Interviewer: The target is an LLM class flavin-dependent oxidoreductase from Actinomycetes. Its sequence is: MRPATGPVKLGVSLGLWQDRPAGEALLTARAADELGYGELWVGEMATYDAFALATAVGLATGRIGLTVGPLAVAVRDPMMIAMGVASVSDLVGRPVNVAVGTSSPLVVEDWHGRSRARAATALREAVRALRPLLDGG

The starting design is an 81-residue minibinder: DLSFAFVTGYFGVYITNDEDYTIEVEVYDKGKKEYYLVRTFKNSELLNVEVFTSDDYSIVIVAILIEDEDGNKEIVIMRLR

Here is the predicted structure of the unmutated complex.
């Protein structure tokens, strides 16, 4: 009899509903946890702060994994990301993963007035700065 | 030119799409504390990334949506662990 390997689990993305009440994200998060989804991905656009929503859904759920992101590195610097991840993890009592990205010209340049120049290099530098901050936190 | 990274305490995936239309997929090796290049796609634009893991990260699968210079789209599924 072959030993079972752990199944690859599906994730559920929250924060896609910019024009929807935050309470729907809480209901979705609880349903995903009850149905056995493996990870909640708590992103952000213009409506909800990702760390605020991640704390709320993390406290509303029991077992599901938590990833904050993707977060735009041109909008949030590595120390603030690491601090937010550590804060959510401590308040919720579970490990929290993070995803980061380059985002779009709309978000970075139009909404936040930041430069998106050399976006891939900026992402690489942010990830390298972020790694030791997360490991030490 | 979308770029993306997924960072855990044990594993990391870093997918860049530079202005030269090259996509590079790198994984973090915690033992060496370095990222290694594992795949390259040329003449491509990265449109989306999805990451799927087992609970203990012994299995990590990445699905990317890429577009070539002719506008053709492809989903590439990679097992990184």
């Amino acid at each position: 009899m072959r030993p079972a390997t752990g199944p690859v689990k599906l994730g559920v993305s929250l924060g896609l509903w910019q024009d929807r009440p935050a309470g729907e994200a809480l209901l979705t998060a609880r349903a995903a946890d009850e149905l056995g989804y493996g990870e909640l991905w708590v992103g952000e656009m213009a409506t909800y702060d990702a760390f605020a929503l991640a704390t709320a859904v993390g406290l509303a759920t029991g077992r599901i994994g938590l990833t904050v992101g993707p977060l735009a590195v041109a909008v949030r610097d590595p120390m603030m990301i690491a601090m937010g991840v550590a804060s959510v993890s401590d308040l919720v009592g579970r490990p929290v993963n993070v995803a980061v990205g380059t985002s779009s010209p709309l978000v970075v340049e139009d909404w936040h007035g930041r430069s998106r120049a050399r976006a891939a290099t900026a992402l690489r530098e942010a990830v390298r700065a972020l790694r030791p901050l997360l490991d030490g936190g | 030119d979308l770029s993306f990274a997924f960072v855990t305490g044990y594993f990391g995936v870093y997918i860049t799409n530079d202005e030269d239309y090259t996509i590079e997929v790198e994984v973090y090796d915690k033992g060496k504390k370095e990222y290694y290049l594992v795949r390259t796609f040329k003449n491509s634009e990265l449109l989306n990334v999805e990451v799927f893991t087992s609970d203990d990260y012994s299995i990590v699968i990445v699905a990317i949506l890429i577009e070539d210079e002719d506008g053709n789209k492809e989903i590439v599924i990679m097992r990184l662990r």

Where does it sit?

Designer: Its first strand pairs with the target strand carrying V98 and V100, while its sheet meets the target helix running from A120 to D135. All structures and binding changes here are computed predictions, unconfirmed by measurement.

Interviewer: Call the best design so far the template. Is binding tighter or looser after the binder mutation V51I?

Designer: Neither, really, by prediction. Binder V51, in the fifth strand, only grazes target W41, and the larger isoleucine finds no lasting contact. The start remains the template.

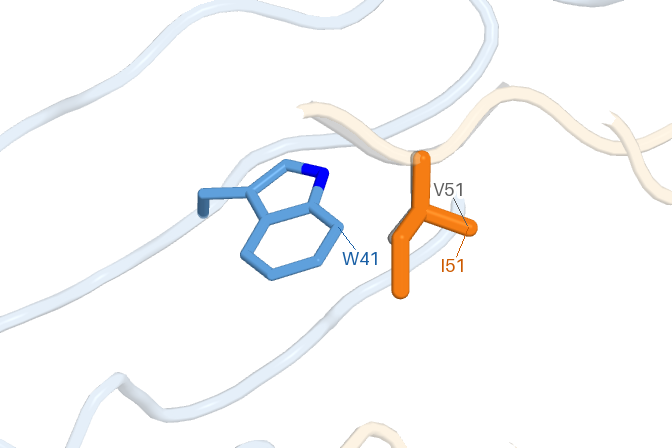
V51I beside target W41, with the old side chain gray, the new one orange and target residues blue. Here and below, any dashes link polar atoms that lie close in one sampled model; some don't hold up in repeat predictions, and the text doesn't count them.

Interviewer: Is A5I with V7Q favourable for binding?

Designer: No, it is predicted to be unfavourable, and both are dropped. These first-strand residues pair with the backbone of target V100 and V98, and binder V7 also touches target L134. The variant has no reliable placement. Crowding at position 5 or a polar amide on a hydrophobic patch could be responsible.

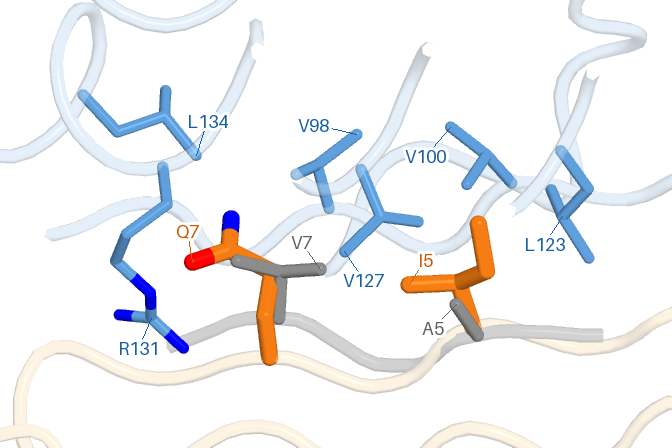
A5I and V7Q laid onto the template's pose, near target V98, V100 and L134.

Interviewer: Does F4V with A5V weaken binding?

Designer: Yes, the prediction says it does, so the template stays. Binder F4 rests against target W41 and A99, and valine would cover less of that surface, while A5V adds bulk next door. With the new arrangement uncertain, either could be the cause.

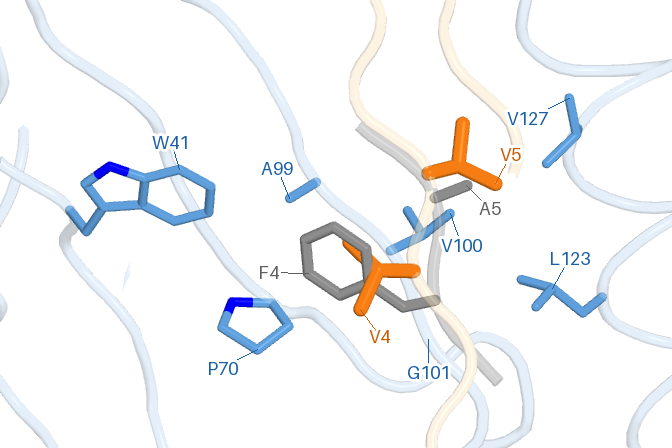
F4V and A5V near target W41, A99 and V100.

Interviewer: Tighter or looser after V7I?

Designer: Tighter, as modelled. Isoleucine keeps the backbone hydrogen bond to target V98 and the contact with L134, and adds packing against V98 and L130. Its extra carbon probably fills hydrophobic space between the target's strand and helix. V7I joins the template.

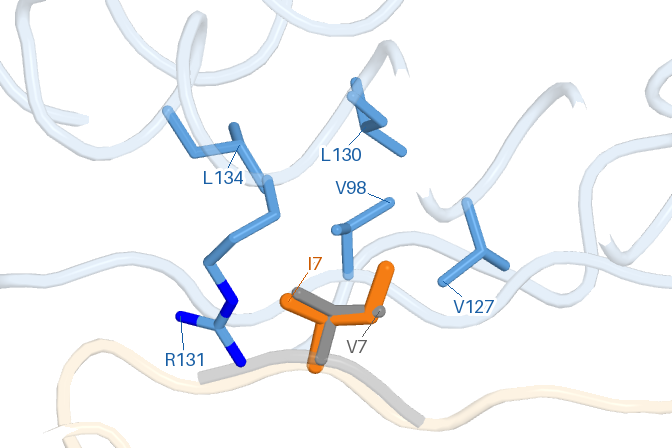
V7I among target V98, L130 and L134.

Interviewer: Could you say whether S3T with V51W is favourable?

Designer: It is predicted to be very unfavourable, and neither is kept. Binder S3, in the opening loop, hydrogen-bonds with target T102 and lies against L123, while binder V51 brushes target W41. Either larger replacement might crowd the interface, but there is no dependable structure to show which.

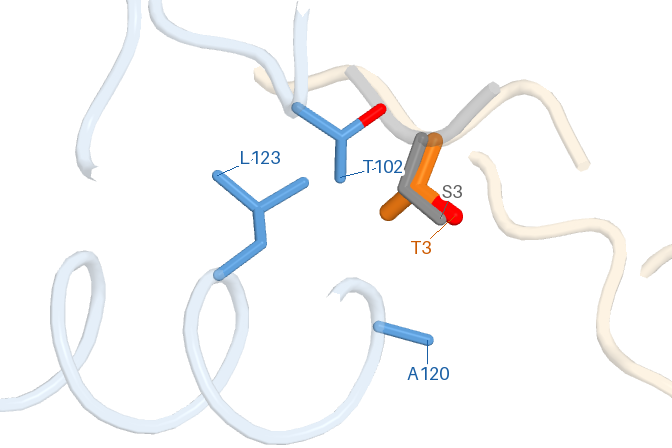
S3T near target T102, A120 and L123.

Interviewer: Does F6L with F52H weaken binding?

Designer: No, predicted binding looks unaffected. Binder F6 covers target W41, T67 and N97; leucine keeps W41 and reaches A99, so a smaller hydrophobe seems adequate. In the fifth strand, binder F52 leans on target V8, whereas histidine only skims V8 and K9. The template is unchanged.

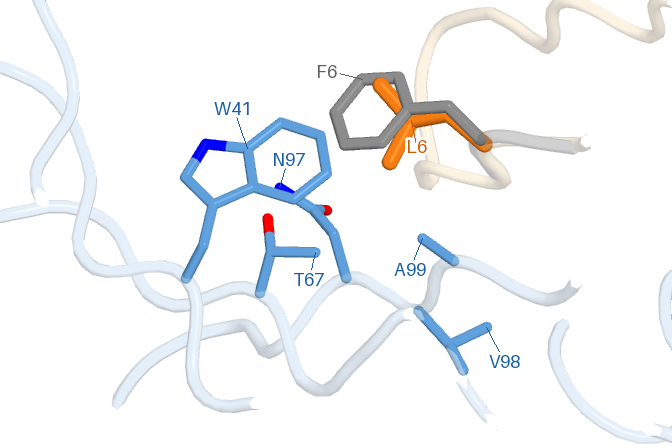
F6L near target W41, T67, N97 and A99.

Interviewer: Tighter or looser with Y28H and D55Q?

Designer: Much looser, by prediction, so both are set aside. Binder Y28, in the third strand, lies against target R131, and the binder's loop residue D55 grazes target P7 and K9. Losing the broad ring or the charge near lysine might matter, though the variant cannot be placed with confidence.

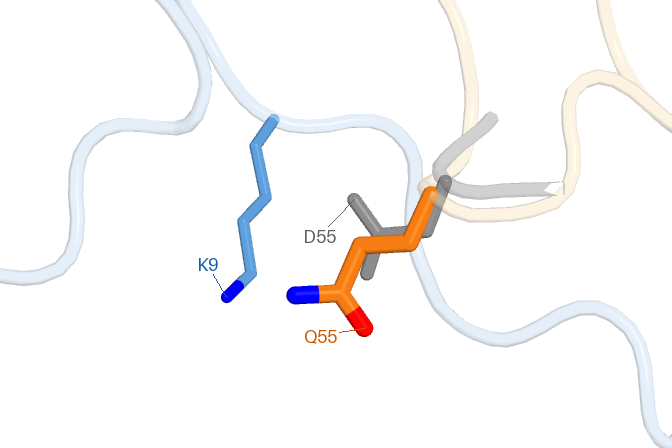
D55Q beside target K9.

Interviewer: Is F6W with Y28Q a favourable change?

Designer: No, the computed effect is strongly unfavourable, and the template stands. No clear binding mode emerges. Tryptophan may be too big for the site by target W41, T67 and N97, or glutamine may poorly replace the ring against target R131.

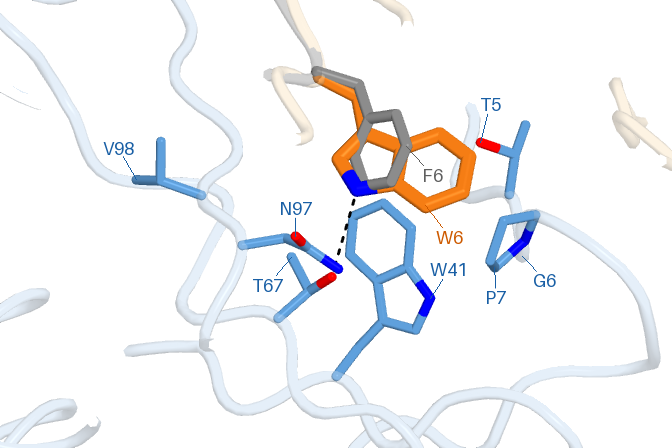
F6W near target W41, T67 and N97.

Interviewer: Does S3D weaken binding?

Designer: Yes, predicted binding falls sharply, so serine stays. The complex is too uncertain to give new contacts. I infer that a larger, charged side chain suits the spot between target T102 and L123 poorly.

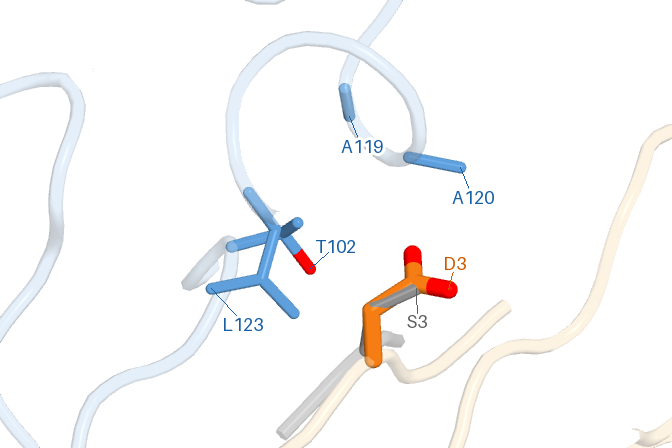
S3D near target T102, A120 and L123.

Interviewer: And S3L, tighter or looser?

Designer: Far looser in the prediction, again without a trustworthy placement, and it is dropped. Leucine and aspartate differ in chemistry, yet both outsize serine and lack its hydroxyl. That suggests a need for something small and polar beside target T102.

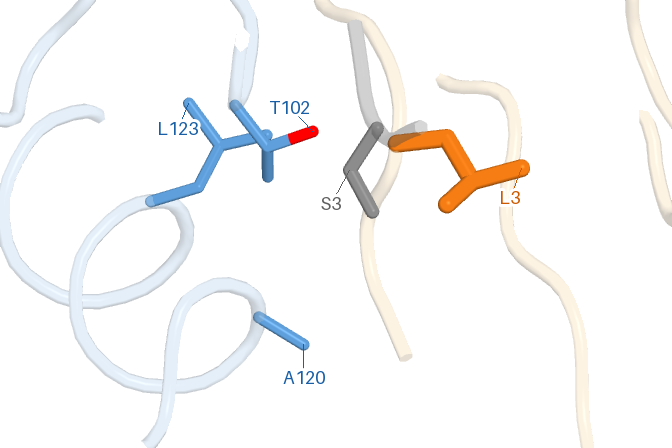
S3L near target T102, A120 and L123.

Interviewer: Would you call D1N with Y14L favourable?

Designer: Yes, it is predicted to be highly favourable, and both enter the template. At the binder's tip, asparagine gives up the salt bridge to target R116 but retains a backbone hydrogen bond. In the outgoing template, second-strand Y14 touches target V127 and hydrogen-bonds to R131; leucine settles against L123 and R124. Binder S3 meanwhile loses its contact with target L123. Leucine may fit the helix better, but neither mutation is tested alone.

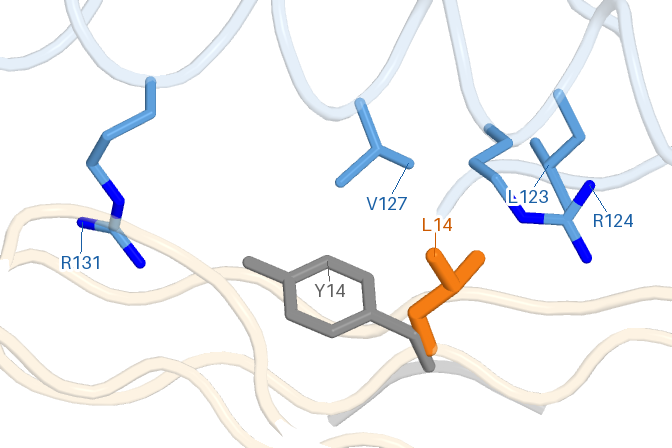
Y14L among target L123, R124, V127 and R131.

Interviewer: Does Y10D weaken binding?

Designer: No, it strengthens predicted binding and is carried forward. Either residue in this loop only grazes target R131, so direct contacts don't explain the gain, though a negative charge near arginine may help. Elsewhere, binder Y57 gains packing against target E39 and N97, and binder I59 against target V8, while binder I7 loses target L134.

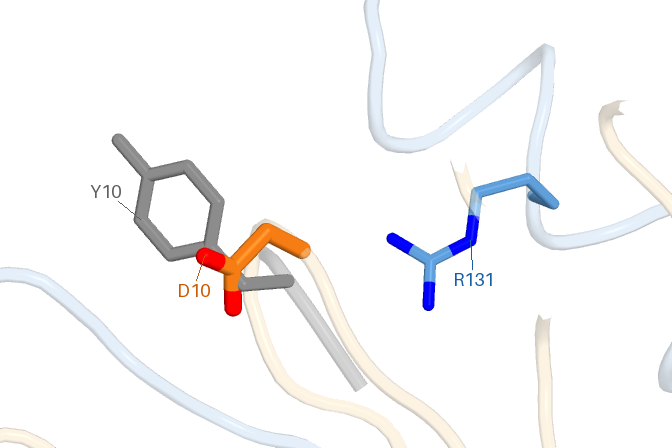
Y10D beside target R131.

Interviewer: Tighter or looser after G9Q?

Designer: Neither, as computed, so glycine stays. Both residues hydrogen-bond to target R131 through the loop's backbone, which may be why the side chain matters little. Binder F52 also gains packing against target V8, without evident benefit.

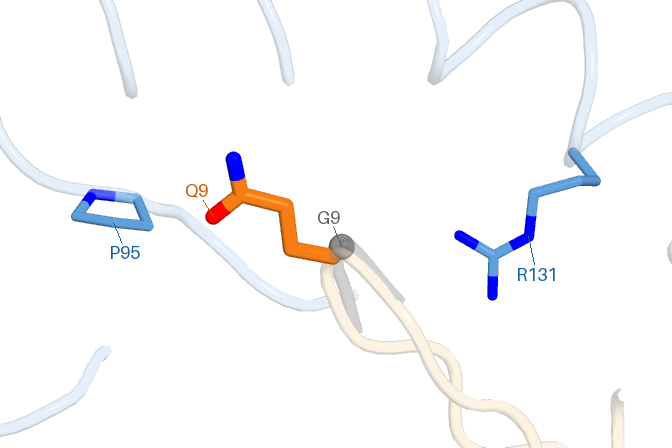
G9Q near target P95 and R131.

Interviewer: Is E24P with F52Y favourable?

Designer: It is predicted to be neutral, and neither is adopted. Proline removes the third-strand salt bridge to target R124, and binder E26 loses its own bridge to that arginine. Tyrosine sits more firmly on target V8 than phenylalanine does in this template. The effects may cancel, or each may be small.

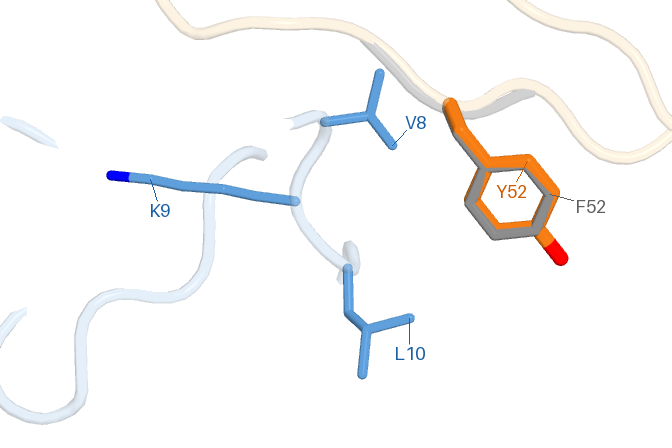
F52Y near target V8, K9 and L10.

Interviewer: Does L2A weaken binding?

Designer: No, modelled binding looks the same, and the template keeps leucine. This opening-loop residue only brushes target T102, and alanine brushes T102 and R116, so there seems little packing to lose.

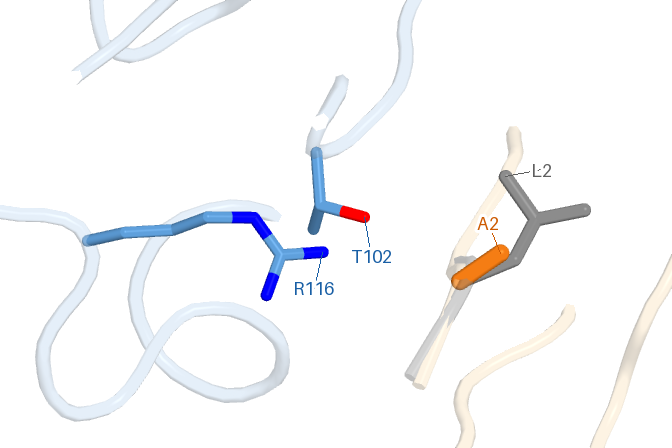
L2A near target T102 and R116.

Interviewer: Tighter or looser with A5V and D18A?

Designer: Much looser, by prediction, and both are rejected. Valine keeps the backbone bond to target V100 and adds contact with V100 and V127. However, binder I7 and L14 both lose target V127, although I7 regains target L134. Second-strand binder D18 skims target A120, T121 and R124, and alanine only A120. Valine may displace its neighbours, but the lost charge near target R124 could also contribute.

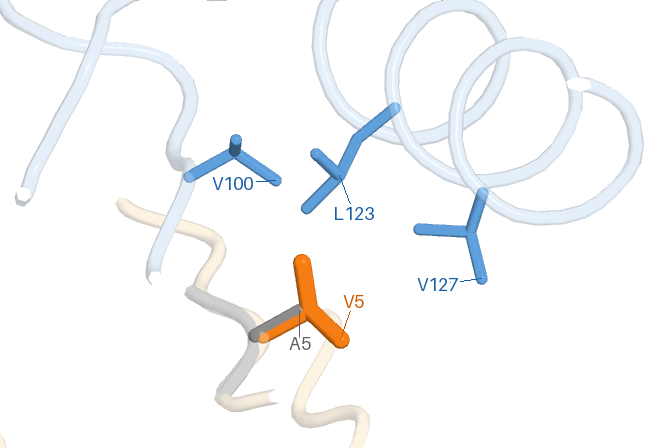
A5V near target V100, L123 and V127.

Interviewer: Which design ranks highest overall?

Designer: The one carrying D1N, V7I, Y10D and Y14L. Its predicted binding is far better than the start's, and its interface is modelled with confidence. Its sequence is: NLSFAFITGDFGVLITNDEDYTIEVEVYDKGKKEYYLVRTFKNSELLNVEVFTSDDYSIVIVAILIEDEDGNKEIVIMRLR

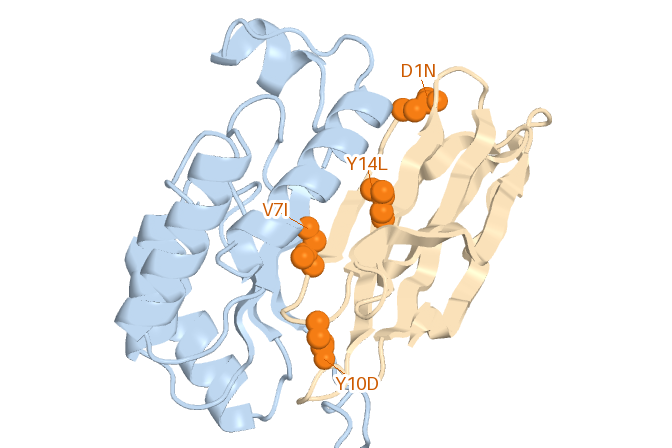
The whole final complex, with the target pale blue, the binder pale orange and side chains that differ from the start as orange spheres.

Interviewer: What does this target want from a binder?

Designer: The predictions favour backbone pairing from binder positions 3, 5 and 7 to target T102, V100 and V98. Along that stretch they favour serine at 3, probably alanine at 5, and isoleucine at 7. Phenylalanines at 4 and 6 cover the patch around target A99 and W41, with leucine apparently tolerated at 6.

Against the helix, the favoured binder has leucine at 14, introduced together with asparagine at the tip, plus aspartate at 10 and tyrosine at 28 near target R131. Binder T53, D55, Y57 and I59 hold the far edge, around target V8, K9 and E39. Binder positions 2, 9 and 52 look tolerant.

Above all, avoid larger residues at position 3. Be wary too of enlarging 5, shrinking 4, putting tryptophan at 6 or 51, replacing Y28, or removing the acids at 18 and 55, though those warnings all rest on paired mutations.